Mutating a nanobody against a bacterial DUF2892 family protein

The target was a bacterial DUF2892 family protein: MLHAEDRTSRDRVRHSTAPKVNREIDRQTNSNIRRYANSNEEVINRRIAELDQEWDIERVLEANASTLALTGLLLGLTVNRKWLALPTVVLSFLLQHSLQGWCPPLPLFRRLGVRTRGEIDREKYELKALLEGR

The starting nanobody, numbered sequentially along its chain, was: QVQLVESGGGLVQAGGSLRLSCAASGYTDSIRLMGWYRQAPGKERELVAGILLSSDVTYYADSVKGRFTISRDNAKNTVYLQMNSLKPEDTAVYYCAAYVYDPGFQRYWGQGTQVTVSS

The predicted pose of the binder on its target:
Amino acid sequence: MLHAEDRTSRDRVRHSTAPKVNREIDRQTNSNIRRYANSNEEVINRRIAELDQEWDIERVLEANASTLALTGLLLGLTVNRKWLALPTVVLSFLLQHSLQGWCPPLPLFRRLGVRTRGEIDREKYELKALLEGR
Amino acid sequence: QVQLVESGGGLVQAGGSLRLSCAASGYTDSIRLMGWYRQAPGKERELVAGILLSSDVTYYADSVKGRFTISRDNAKNTVYLQMNSLKPEDTAVYYCAAYVYDPGFQRYWGQGTQVTVSS
């Protein structure tokens, strides 16, 4: 099971994110938990299902990079070979993220509120605890 | 293993106040929720108050809202229940509970502390 301190210390994305952005993400997570705190079990279970479907930052980066790389590859093969620069740059950023936990698009997605799986799971497990404790 | 020790119970007159403490020891860093329950003789154990440890969200039974306050001290792994404006109906054994997530929730109970409110 996830130990909050150990898992948080391993979250490379949070370490690479500006503290102000992390605090806003955490504030919104706590606000969501407060909003559901007095809700019935059906509403809370529905929220938990929504959290299971929420895309984490890794999935968002992978989907974005894959889409752009495929688009650039198709254009490079059909319109102009200069479009091959797009897959090259995007895949270089994805490799950087894999190695360092940061890449140039990361600050944008984090500012938009895209959470790590650990951050999403914190909300989920606190809501589950609420249901068990009632 | 998590161990819970309650303290602060006793006899008090109606309208008085008591503060219960629950100290958690052992493997405490996986605790997600701590709370207080009470059981009067011949009745089922009922929720009194709870606190979610990551968010500090609190919740209360309707019968105690406005009179009881749950709080905690992160540095000491201790949860408090401040009980004000006590009524004879509040007489019960008060139990501390901790909920730990370690695939599935594991619930741990304290030994209970008697609270008696006299008229």

None of the structures or outcomes below was tested by experiment; all are model-based predictions.

Per the model, the binder mutation V57L probably impaired recognition of the target. V57, in CDR2, had rested against target I33 and R34, and the mutant could not be placed reliably. Leucine is also hydrophobic, so its greater length or different branching may have been the difficulty.

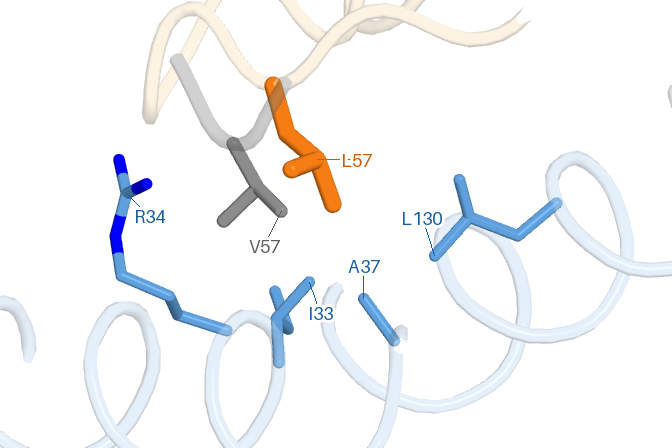
V57L near target I33 and R34, with the old side chain gray, the new one orange and target residues blue. Each close-up shows one of several predicted models, with close polar atoms joined by dashes; only those that persist from model to model count as bonds in the text.

Following L52V and Y59E, the binder was expected to bind far less tightly, and its position became uncertain. Both CDR2 residues had touched target L130, and L52 also met E126. Shortening one and charging the other plausibly spoiled the nonpolar cover over L130.

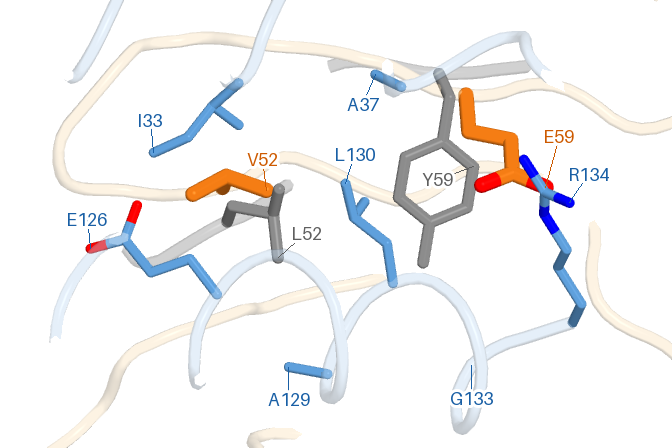
L52V and Y59E near target E126 and L130.

Under D29Y, L52D and Y101H, predicted binding was much worse, with no dependable pose. Binder D29 in CDR1 had lacked a steady contact, while Y101 in CDR3 had leaned on target Y125. Aspartate at 52 might have repelled target E126, but its effect was not isolated.

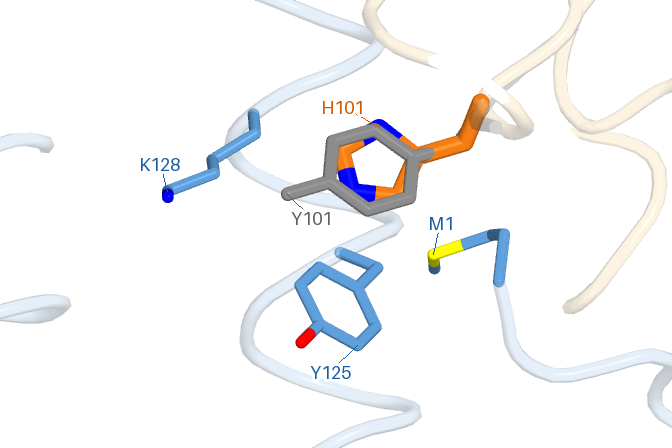
Y101H, overlaid on the earlier pose, near target Y125 and K128.

For S30A, L33I and D102E, computed affinity fell far below the running best. In CDR1, S30 had no stable partner and L33 lay against target A129; in CDR3, D102 touched target M1. The mutant gave no trustworthy structure to explain why such mild substitutions cost so much.

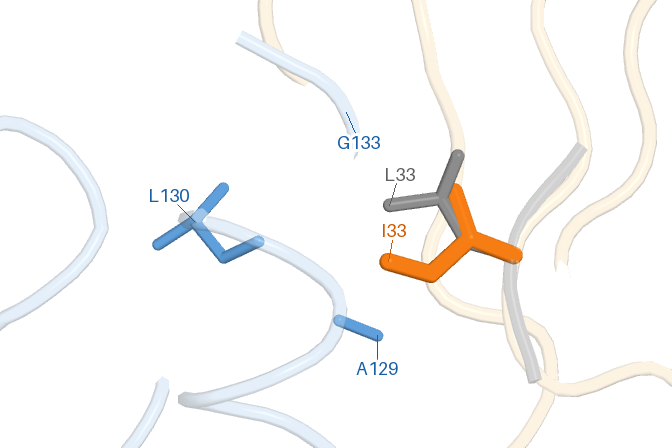
L33I, overlaid on the earlier pose, near target A129 and L130.

According to the model, S55F probably weakened recognition. Binder S55 in CDR2 had touched target N30 and I33 and hydrogen-bonded to E126 through both backbone and side chain. No clear pose emerged, but phenylalanine lacks the hydroxyl and was perhaps too bulky.

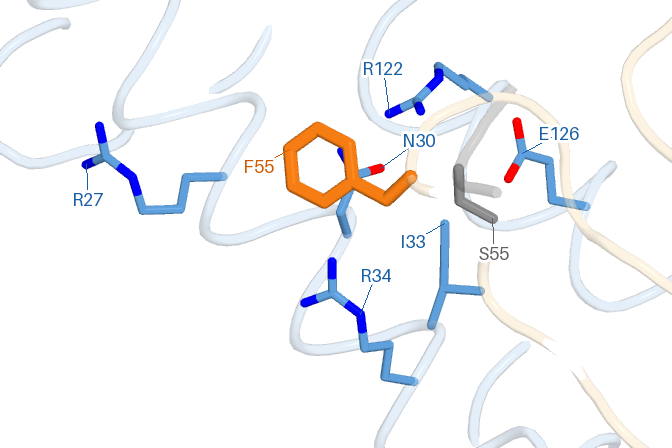
S55F among target N30, I33 and E126.

With L52F, the binder was predicted to hold the target less tightly and had no well-defined placement. Leucine had fitted against target E126 and L130, and a rigid ring apparently suited that space less well. The starting design remained the running best.

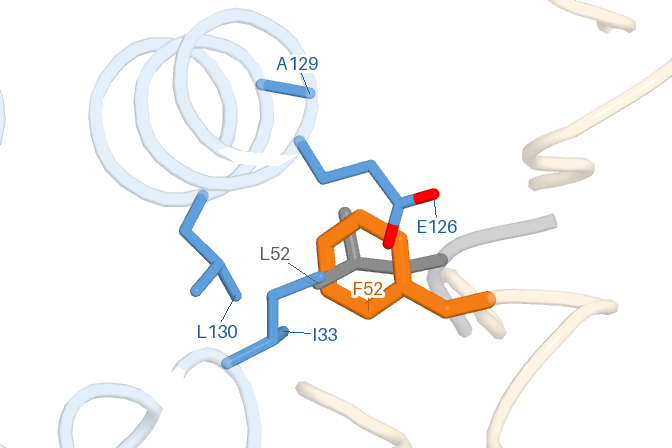
L52F beside target E126 and L130.

Under F105W, modelled binding was far better. This CDR3 position met target K128, A129 and E132 both before and after, and the larger indole probably covered that stretch of helix more fully, including the carbon stems of lysine and glutamate. Although binder S54 lost a hydrogen bond to target E126, this mutant became the running best.

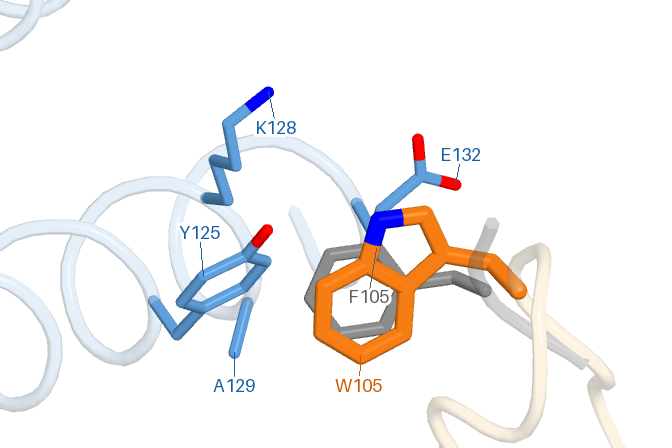
F105W beside target K128, A129 and E132.

For L52G, S55N and Y99F, predicted affinity was sharply diminished, and the binder could not be positioned with confidence. Glycine removed a side chain that now touched target E126, A129 and L130, while asparagine altered a hydrogen-bond partner of E126. Binder Y99 in CDR3, previously against target E132 and G133, lost its hydroxyl. Any of these could have contributed.

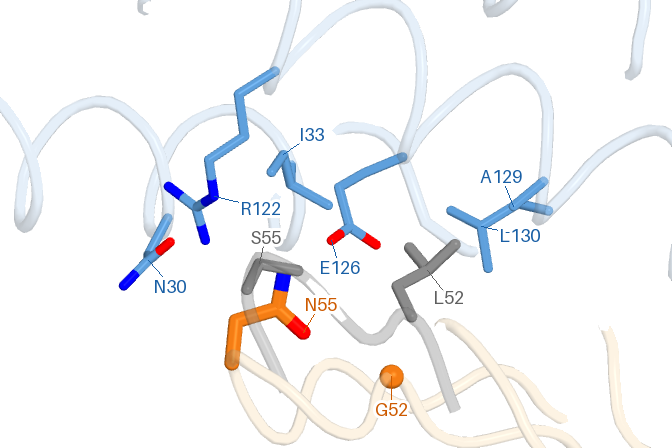
L52G and S55N near target N30, E126 and L130.

The model indicated that R32E, V57R and W105M probably impaired recognition severely, leaving the pose unresolved. Binder R32 in CDR1 had only grazed target E126 and A129. Losing the indole was a possible cause, as was bringing like charges together: E32 near target E126, and R57 near target R34.

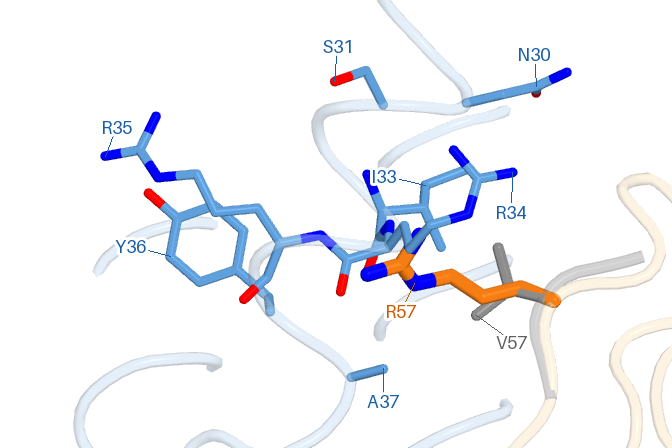
V57R, overlaid on the earlier pose, near target I33 and R34.

Following L52F and Y99K, the binder was expected to bind less tightly. Its pose shifted, and F52 exchanged contact with target A129 for I33. K99 hydrogen-bonded to the target backbone at A129, L130 and E132, but no longer lay against G133. The new bonds seemingly did not repay the rearrangement, which also separated binder L47 from target R134.

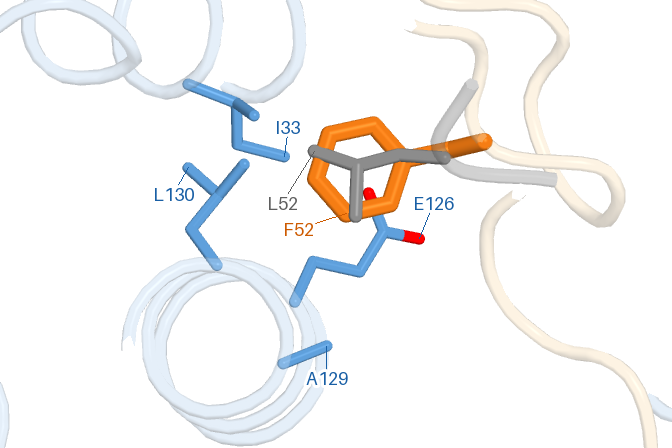
L52F among target I33, E126, A129 and L130.

Under L53H and W105Q, computed binding was worse. Position 53 in CDR2 made only glancing contact with either side chain. Glutamine at 105 merely brushed target E132, where tryptophan had also covered K128 and A129, making the missing ring the likelier cause.

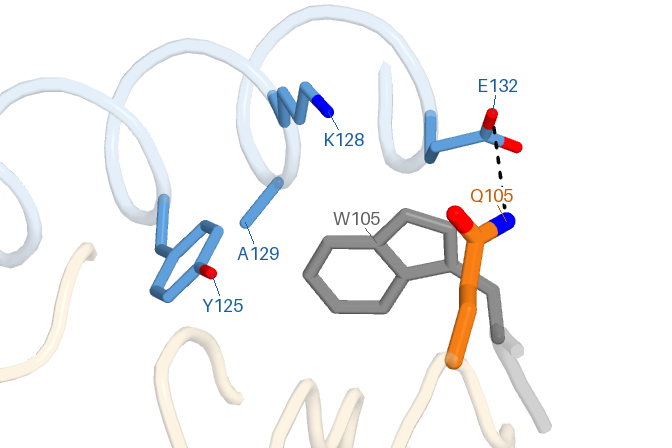
W105Q beside target K128, A129 and E132.

For D29M, L52W and V57W, modelled affinity dropped steeply, and no reliable complex was obtained. Binder D29 had made no lasting contact. The tryptophans may have crowded the target helices, around L130 for position 52 and around I33 and R34 for position 57.

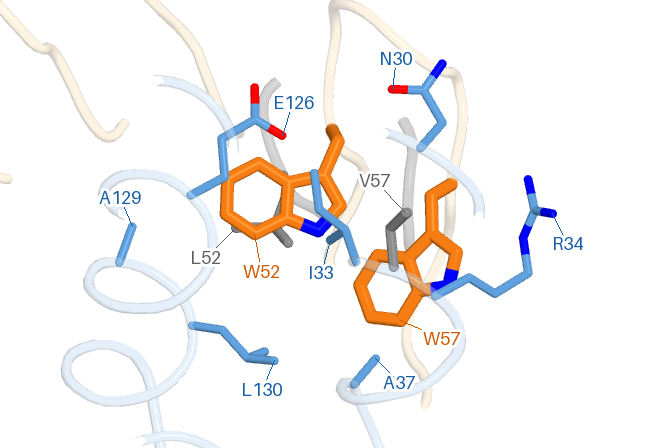
L52W and V57W near target I33, R34 and L130.

Per the model, D29M and L52Y probably damaged recognition badly. The pose was again uncertain, even with binder V57 intact. As with phenylalanine, a ring at 52 seemed a poor substitute for leucine against target E126, A129 and L130, though D29M could have shared the blame.

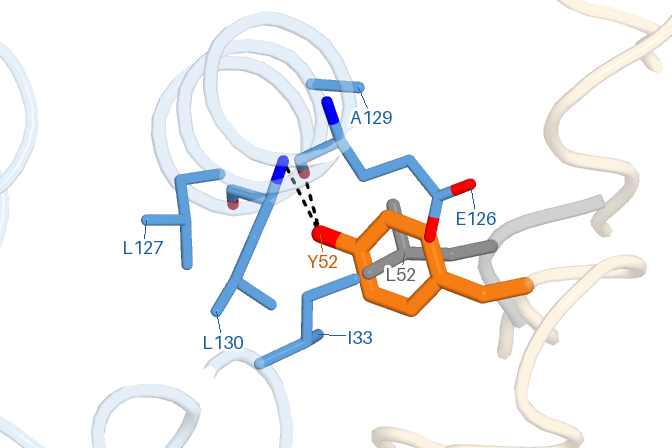
L52Y beside target E126, A129 and L130.

After L52K, S55Y and Y101Q, the binder was predicted to bind far less tightly and found no convincing placement. Lysine would have brought charge toward target L130, and tyrosine replaced the small serine bonded to target E126. Binder Y101 had by then only skimmed target Y125, so the CDR2 mutations were the stronger suspects.

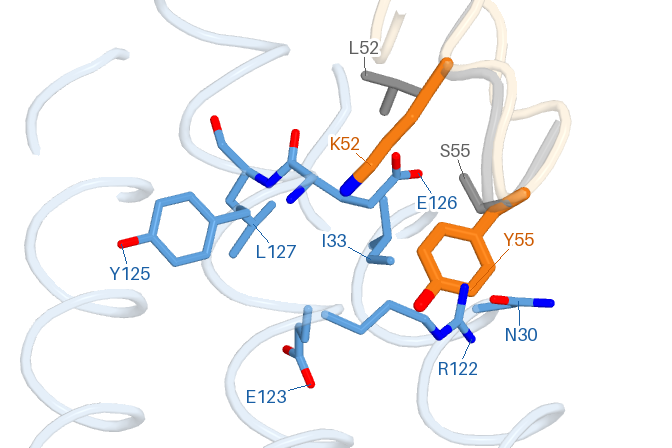
L52K and S55Y, overlaid on the earlier pose, near target N30, I33 and E126.

Under S54R and V57I, predicted binding was worse. Binder S54 in CDR2 had hydrogen-bonded to target R122 and, through its backbone, to E126. Arginine touched both without those bonds and put its positive charge near R122. I57 kept valine's contacts with target I33 and R34, while binder S55 lost touch with target N30.

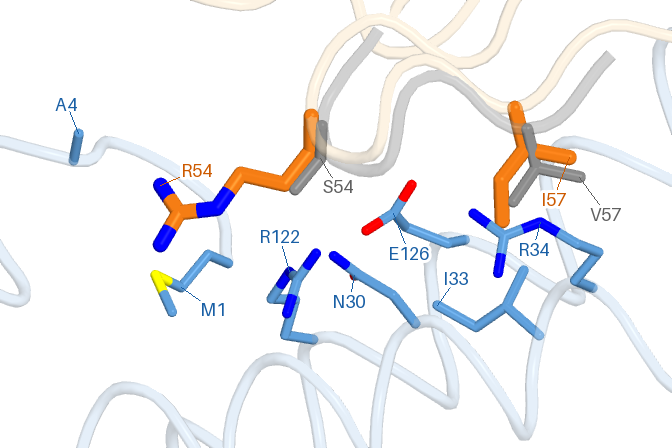
S54R and V57I near target I33, R34, R122 and E126.

For R32M, Y99I and Q106H, computed affinity improved over the running best, and all three were carried forward. Where arginine had scarcely reached the helix, M32 settled against target Y125, E126 and A129, suggesting that a flexible nonpolar chain suited this surface. I99 retained contact with target E132 and G133, and position 106 in CDR3 still had no steady partner. Binder L33 and W105 gained contacts with target L130 and Y125, respectively, and binder R107 hydrogen-bonded to the backbone of target E132. Some contacts faded, including that of binder S54 with target E126, and no single mutation could be credited.

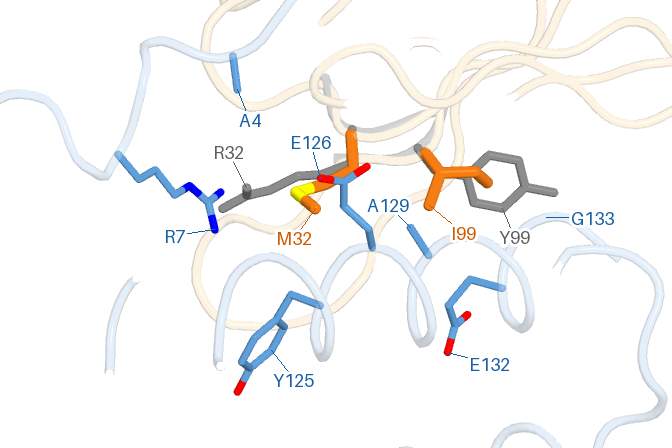
R32M and Y99I near target Y125, E126, A129, E132 and G133.

According to the model, S54R and Y59I probably enhanced recognition, and both were kept. I59 preserved tyrosine's contact with target L130 and added A37, a reasonable match for an aliphatic side chain. R54 lay against target R122 and E126, despite the like charge of R122. Serine had by now barely reached either residue, so replacing it may have cost less than before. Alternatively, the accompanying mutations made the difference, since S54R was never tried alone.

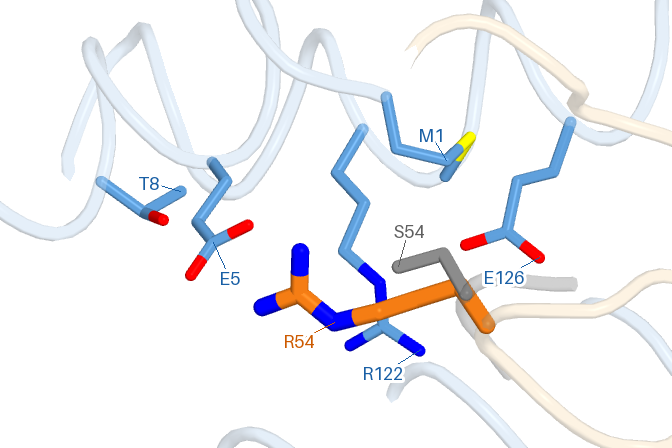
S54R beside target R122 and E126.

The overall best design carried R32M, S54R, Y59I, Y99I, F105W and Q106H. It had a confidently modelled interface and was predicted to bind far better than the start.

Its sequence was: QVQLVESGGGLVQAGGSLRLSCAASGYTDSIMLMGWYRQAPGKERELVAGILLRSDVTIYADSVKGRFTISRDNAKNTVYLQMNSLKPEDTAVYYCAAIVYDPGWHRYWGQGTQVTVSS

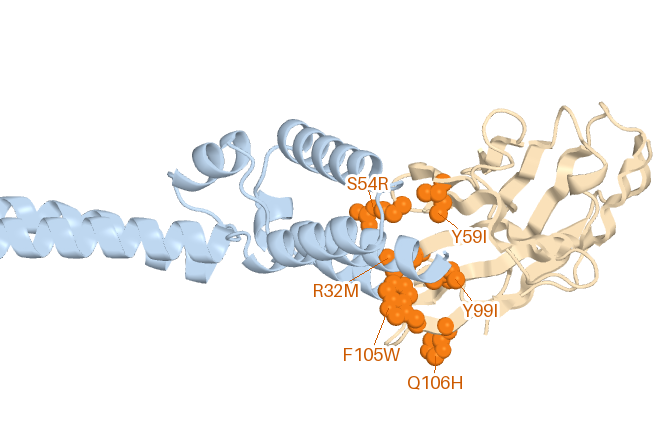
The whole final complex, with the target pale blue, the binder pale orange and side chains that differ from the start as orange spheres.

Overall, the predictions favored a binder that covered the target helix from Y125 to G133 with well-fitted, mostly nonpolar side chains. The clearest preference was for a large aromatic at binder position 105, where tryptophan alone gave a large gain. They also favored leucine at 52 against target E126 and L130, a small hydrogen-bonding serine at 55 for target E126, and compact valine at 57 against target I33 and R34. Binder M32, I59 and I99 fitted the nonpolar pattern, although they, R54 and the retention of L33 were supported only by combined mutations. Binder Y37 and R107 supplied hydrogen bonds to the target backbone.

The predictions argued against extra bulk at 52, 55 and 57, and against giving up the ring at 105. Every mutant that replaced L52, whether with a smaller, aromatic or charged residue, fared worse in the model, though most carried other mutations too. Shape appeared to matter alongside hydrophobicity, since a larger side chain helped at 105 and hurt at those three CDR2 positions.